User: The binder covers a surface made of helices, strands and a loop on a winged helix-turn-helix domain-containing protein from Burkholderiales.

The target sequence is MSNPISPDKMAALIEVRDLFPGLDSKSQCSRVLEFLQRGFMLSTFEGSRHLDVYHCPARILQLRAAGHNIITHWVTVETESGNPHRVGNYLLMRGEVQHAA

The starting minibinder is SNMTLEEIVEKYLKKFAKVIKKYPNMSAKEFLEKIIDIANQFFFDIEELDFSKLSEEDLELIKKWVEDPPKAFRKAFKYLKKLLQ

The two are predicted to dock like this:
């Protein structure tokens, strides 16, 4: 489910969380977008644990509606109840210039 | 992929109903975690919809759900009560 987070990625998670404090959807979208613009992949688990974004797929839908080219790679896991569920992994397709600097 | 928005909503209202039925037997933390997970799975199914085929009303519903998921779930509980009558 979760892989070790590199020191560089962890530092970025911490910094981004502090840059856009707040629980509203705009603040959550800002945190997700800033983190993705730094070139890291974000999992739904990492979003909830480290960016205070508890509905990461909803933020991704909003960011896509705003024109950001974000791809989703799902990983399916099976719960003890035997019901499969997905964990999303998100990456901003490059494009042009990183805005994080 | 082949599901309409209405079918996705029905699917996840059933999943919410199952969790609500089990609520007396789980901690508040467990309940919240299950509700968040079901909501995220709902949004994953929404991501697979062909948005060019959605009506203006459906697009507006999705906008409201993504902006404020907790309010959408309260409306879903009301709808769910009618379905479970």

How do they meet?

Reply: The binder's second helix supplies most of the contacts. It lies across the target's loop residue H55, helical residues P57, A58 and L61, and strand residues W74 and R86. Binder helices 3 and 4 add a few more. All structures and binding outcomes here are predictions from modeled interfaces, not measurements.

User: What happens with the binder substitutions D45S and I46L?

Reply: The variant is a poorer predicted binder, so the start remains the running best. Both positions are in helix 2. D45 forms a salt bridge with target R86, which serine only grazes, while L46 rests against target L61 as isoleucine does. The lost charge pair is a plausible cause, but the pair of substitutions leaves that open.

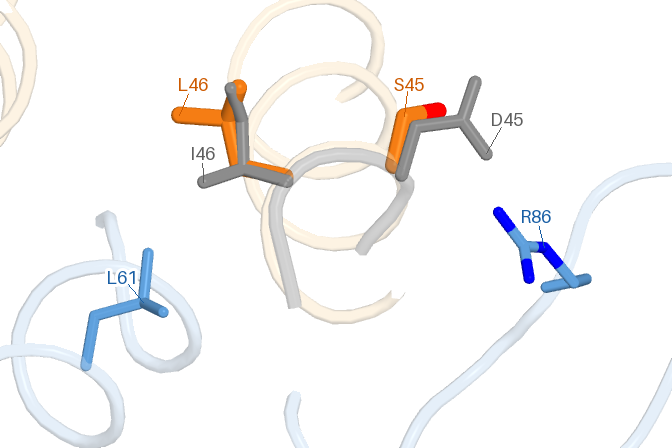
D45S and I46L beside target R86 and L61, with old side chains gray, new ones orange and target residues blue. Throughout, dashed lines are the polar contacts of just the one model drawn; some don't hold up in repeat predictions, and the text doesn't count them.

User: And E48F, further along that helix?

Reply: Predicted affinity is about the same, and the substitution is not kept. Phenylalanine lies against target W74, as glutamate does, so an aromatic partner for the tryptophan brings no evident advantage.

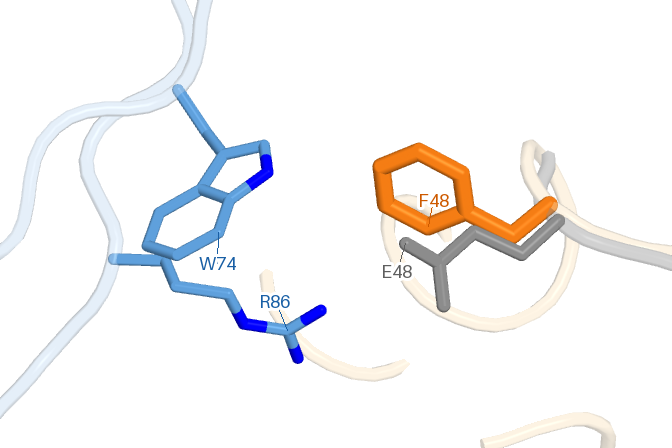
E48F with target W74 and R86.

User: What about D45M together with E48Q?

Reply: This is expected to be a much weaker binder and is dropped. Two acidic groups disappear, from the residues meeting target R86 and W74. The variant cannot be placed reliably on the target, so its contacts are unknown, and neither substitution can be singled out.

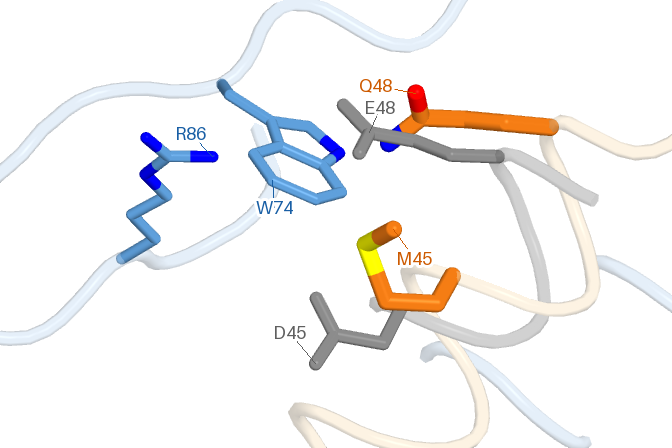
D45M and E48Q near target W74 and R86.

User: How does D37P fare?

Reply: Predicted affinity hardly changes, and the start stays. D37, in helix 2, touches target H85, whereas proline makes no lasting contact. Binder Q41 also loses a backbone hydrogen bond to target R86. Both interactions appear dispensable here.

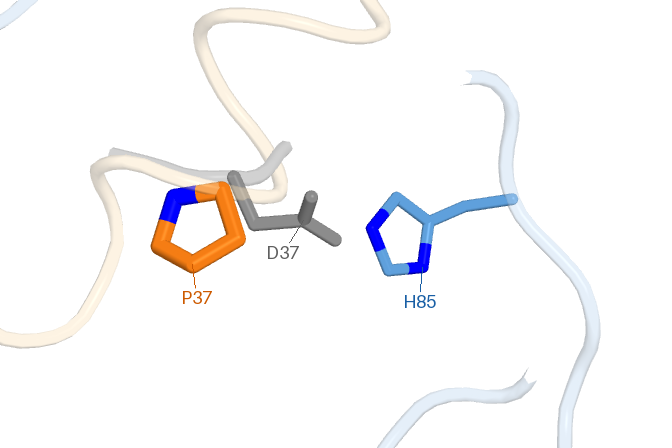
D37P beside target H85.

User: And D45P?

Reply: Predicted affinity decreases sharply, with no dependable bound arrangement, so it is discarded. Proline cannot make aspartate's salt bridge to target R86. It also lacks a backbone amide hydrogen and may distort helix 2 here.

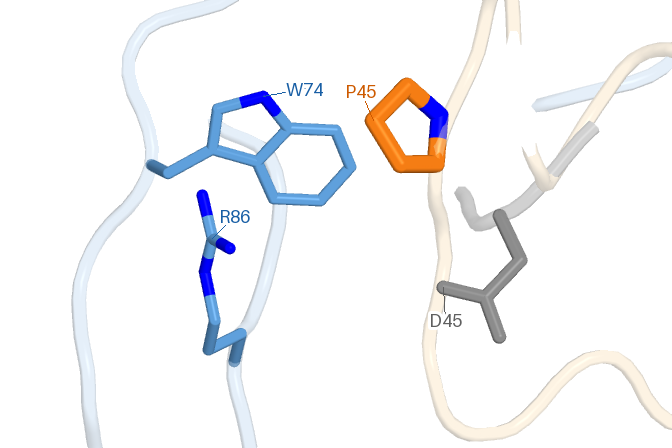
D45P near target W74 and R86.

User: What do F44Y and V66T do together?

Reply: They give a far better predicted binder, which becomes the running best. Binder F44, in helix 2, sits among target T44, P57, W74, R86 and G88. Tyrosine keeps a ring there, also touches V87, and hydrogen-bonds to target T44 and the G88 backbone.

In helix 3, T66 retains valine's contacts with target A58, L61 and Q62, and its backbone hydrogen bond to R59. The new bonds suggest that tyrosine's hydroxyl suits the site, although the two substitutions are not separated.

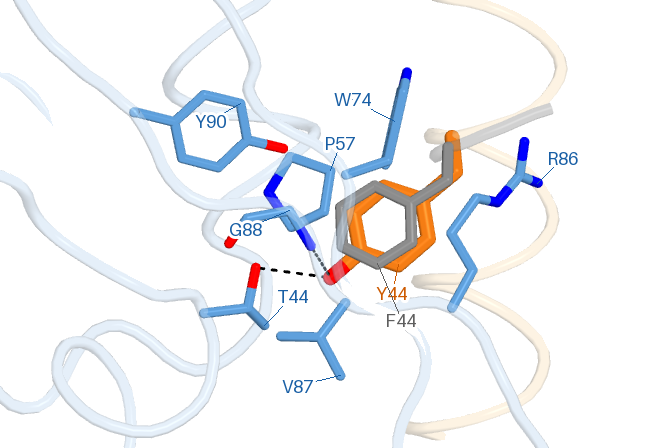
F44Y among target T44, P57, W74, R86, V87, G88 and Y90.

User: On that design, what does E67T do?

Reply: It is expected to be a weaker binder and is left behind. E67, in helix 3, only brushes target S25, R59 and Q62, and threonine no longer reaches R59. Binder N40 also loses its hydrogen bond to the target Y54 backbone. Losing an acid near an arginine may matter, but such faint contacts settle little.

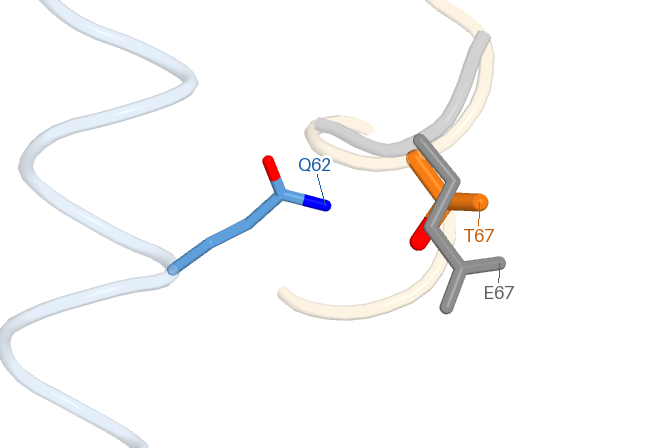
E67T beside target Q62.

User: How about N40Y?

Reply: Predicted affinity decreases, so asparagine stays. N40, in helix 2, hydrogen-bonds to target H55 and the Y54 backbone and touches P57. Tyrosine keeps the Y54 bond and lies against target T44, H55 and P57, but loses the bond to H55. Neighboring contacts also rearrange, suggesting that the ring fits less well than the small amide.

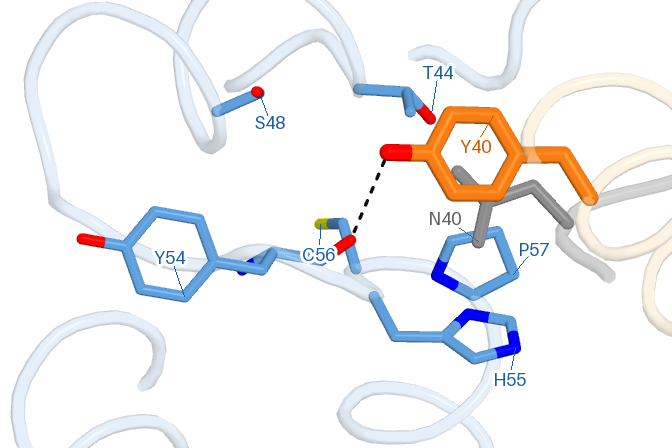
N40Y with target T44, S48, Y54, H55, C56 and P57.

User: What comes of Y44E?

Reply: The variant is a far poorer predicted binder and is not kept. Glutamate still touches target P57 and W74, but loses both of tyrosine's hydrogen bonds and its contacts with R86, V87 and G88. A flexible, charged side chain probably cannot fill the space that suits a ring.

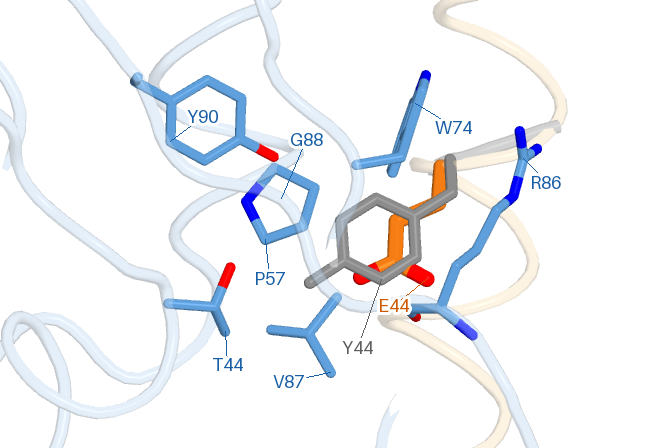
Y44E among target T44, P57, W74, R86, V87, G88 and Y90.

User: And D45K?

Reply: Predicted affinity decreases greatly, and the running best stands. The salt bridge to target R86 gives way to a glancing contact, and binder E48 leaves target W74. Lysine puts a positive charge near arginine, so repulsion may add to the cost of losing the bridge.

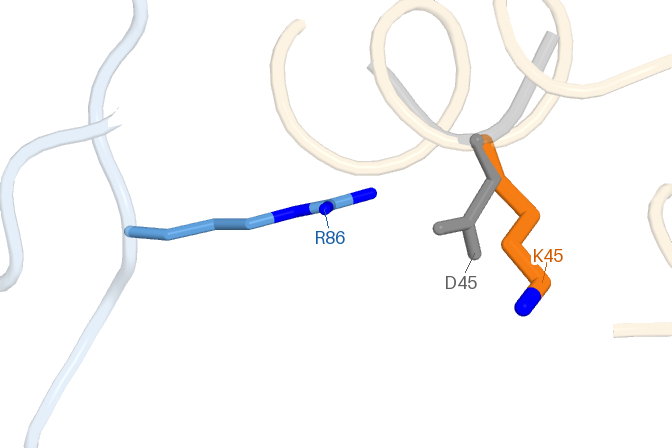
D45K beside target R86.

User: What about Y12F, in helix 1?

Reply: That is a poorer predicted binder, so tyrosine is retained. Y12 just reaches target R86, and phenylalanine has no consistent target contact. Binder E47 and E48 also stop resting against target Y90 and W74, respectively. The hydroxyl may help organize this region, though the evidence is indirect.

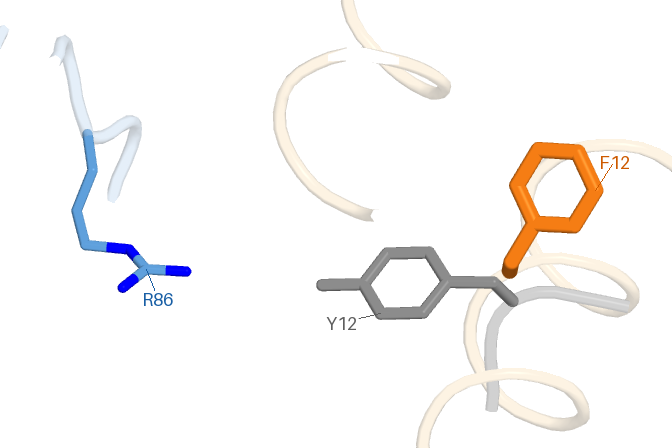
Y12F near target R86.

User: How does D45Q compare?

Reply: It is expected to be a much weaker binder and is set aside, with no trustworthy model of the complex. Glutamine can hydrogen-bond, but it is longer than aspartate and neutral. Polarity alone does not seem to replace the salt bridge with target R86.

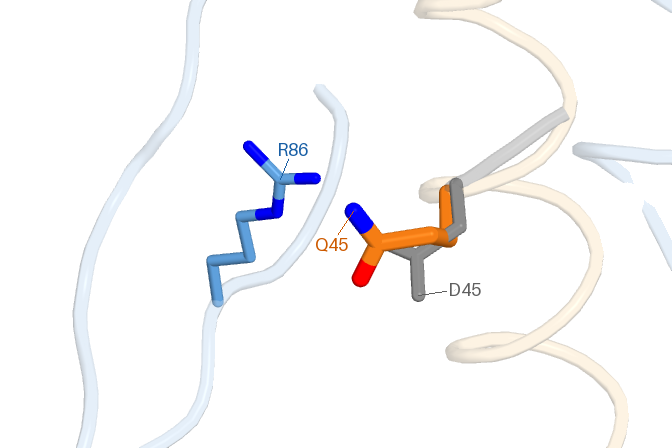
D45Q near target R86.

User: And N40L?

Reply: A large decrease in predicted affinity follows, so N40 remains. Leucine keeps the contact with target P57 but loses the hydrogen bonds to both H55 and Y54. Tyrosine retains one and costs less, consistent with this position needing a hydrogen-bonding side chain.

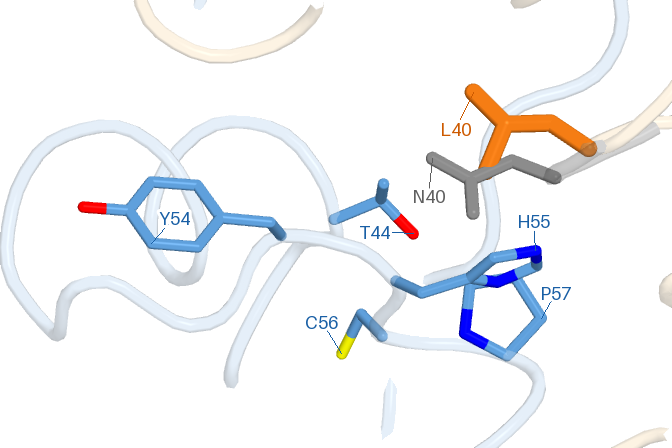
N40L with target T44, Y54, H55, C56 and P57.

User: What does T66L give?

Reply: It gives a poorer predicted binder, which is not adopted. Leucine keeps threonine's contacts with target A58, L61 and Q62 and the backbone bond to R59. However, binder E47 loses its hold on target Y90, and E48 leaves W74. The extra bulk may shift how helix 2 sits.

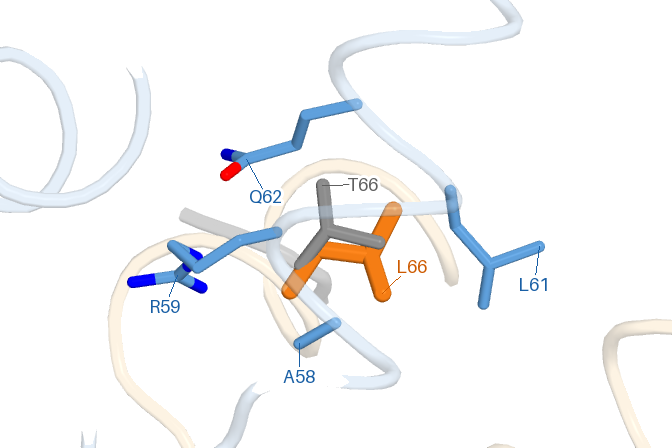
T66L with target A58, R59, L61 and Q62.

User: What about E48Q alone?

Reply: Predicted affinity decreases steeply, and the variant is dropped, its placement on the target uncertain. In the running best, E48 touches target W74 and forms a salt bridge with R86, which a neutral amide cannot make. Yet E48F is tolerated in the starting design, where that bridge is absent, so the charge may matter only in some settings.

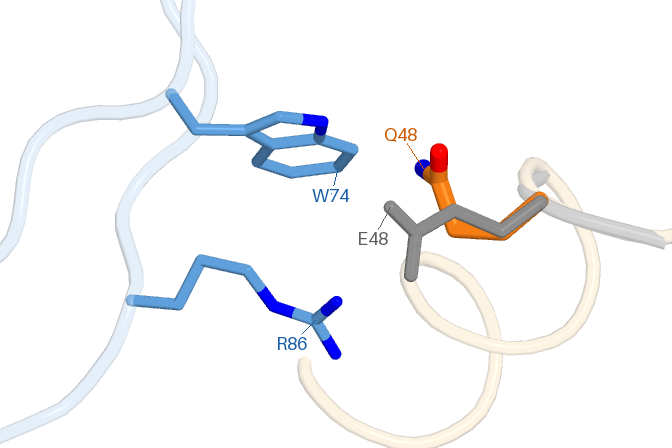
E48Q laid onto the earlier design's pose, with target W74 and R86.

User: And T66A?

Reply: Predicted affinity is essentially unchanged, and threonine stays. Alanine loses the contact with target L61 but keeps A58, Q62 and the backbone bond to R59. Threonine's hydroxyl therefore seems unnecessary, and this position appears to tolerate shrinking better than growing.

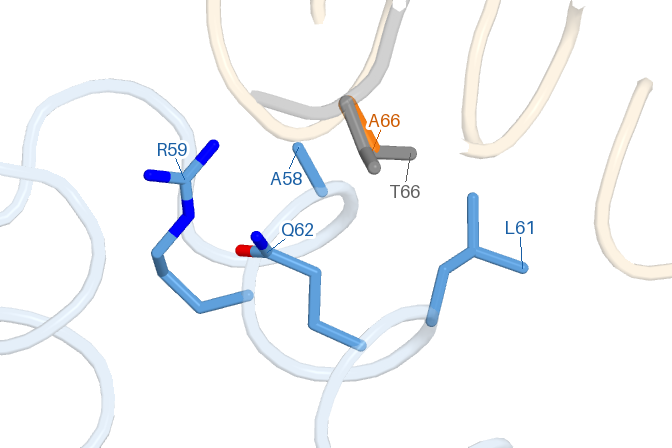
T66A with target A58, R59, L61 and Q62.

User: What happens with D45E?

Reply: The result is a far poorer predicted binder, so aspartate is kept. Glutamate has the same charge and one more methylene, yet only skims target R86 instead of forming the salt bridge. Binder E47 also loses packing against target L61 and Y90. The site apparently needs the right reach as well as the right charge.

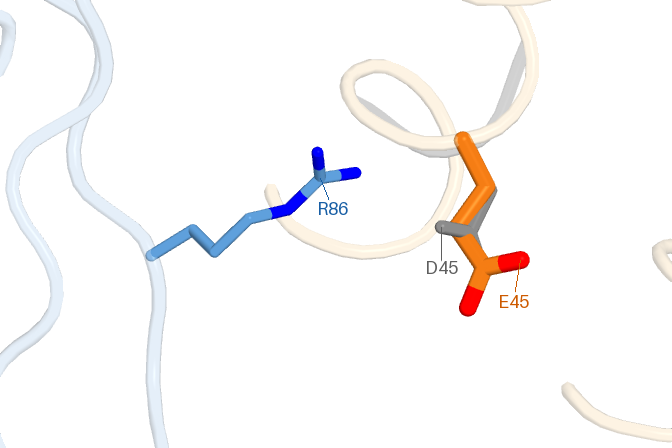
D45E beside target R86.

User: How does E56K, in helix 3, do?

Reply: Predicted affinity increases, and this variant becomes the running best. Neither glutamate nor lysine makes a persistent contact with the target. The charge reversal might act through the binder's own fold or longer-range electrostatics, but the contacts offer no explanation.

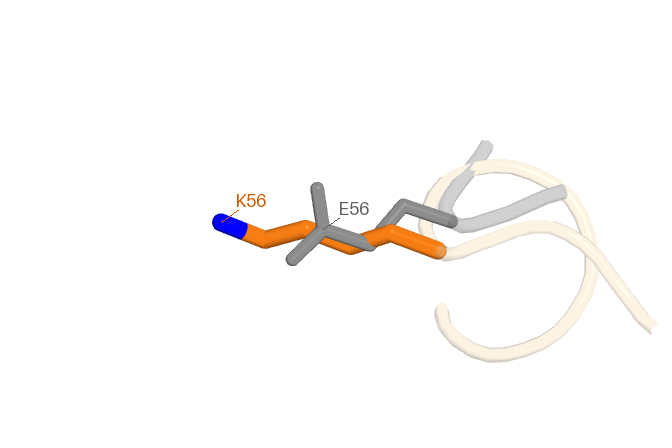
E56K, with no target residue close enough to draw.

User: And S27T, in a binder loop?

Reply: It is expected to be a stronger binder and is carried forward. Neither serine nor threonine engages the target. Elsewhere, binder F43 gains a contact with target H55 while I36 loses one, and N40 loses its bond to the Y54 backbone. These shifts do not clearly account for the gain.

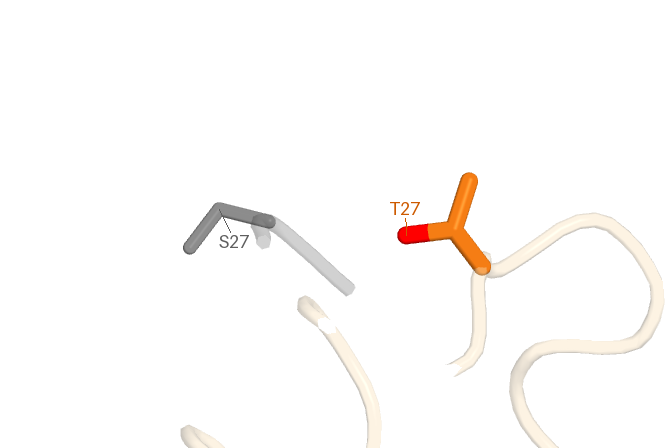
S27T, with the old binder laid onto the new pose and no target residue close enough to draw.

User: Which design is best overall?

Reply: The one combining S27T, F44Y, E56K and V66T. It is a far better predicted binder than the start, with a confidently modeled interface.

Its sequence is SNMTLEEIVEKYLKKFAKVIKKYPNMTAKEFLEKIIDIANQFFYDIEELDFSKLSKEDLELIKKWTEDPPKAFRKAFKYLKKLLQ

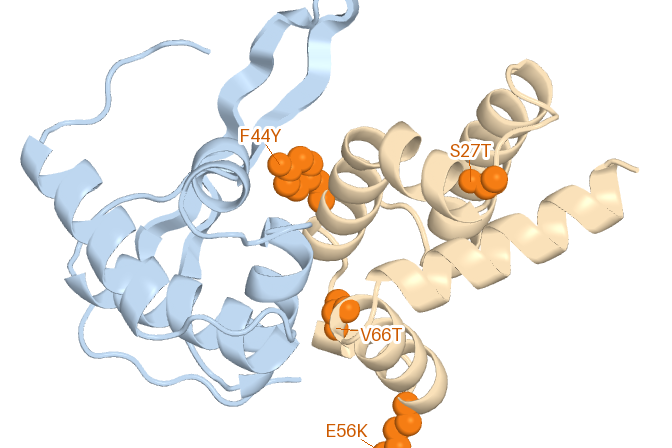
The whole final complex, with the target pale blue, the binder pale orange and side chains that differ from the start as orange spheres.

User: What does this target want from a binder?

Reply: The predictions favor an interface carried by helix 2. Binder position 44 suits tyrosine, with its ring against target P57 and W74 and hydrogen bonds to target T44 and G88. Position 45 calls for aspartate facing target R86, position 48 favors glutamate beside W74 and R86, and position 40 suits asparagine bonded to target H55.

Around these, binder F43 and I46 provide hydrophobic cover for target L61, while E47 bonds to target R64, T72 and Y90, though none of the three is varied alone. A compact residue at binder position 66 fits against target A58 and Q62. The models also prefer binder Y12 and E67 at the margins, and T27 and K56 away from the interface.

The predictions argue against replacing binder D45, even with glutamate, and against glutamate at 44, glutamine at 48, leucine or tyrosine at 40, and leucine at 66.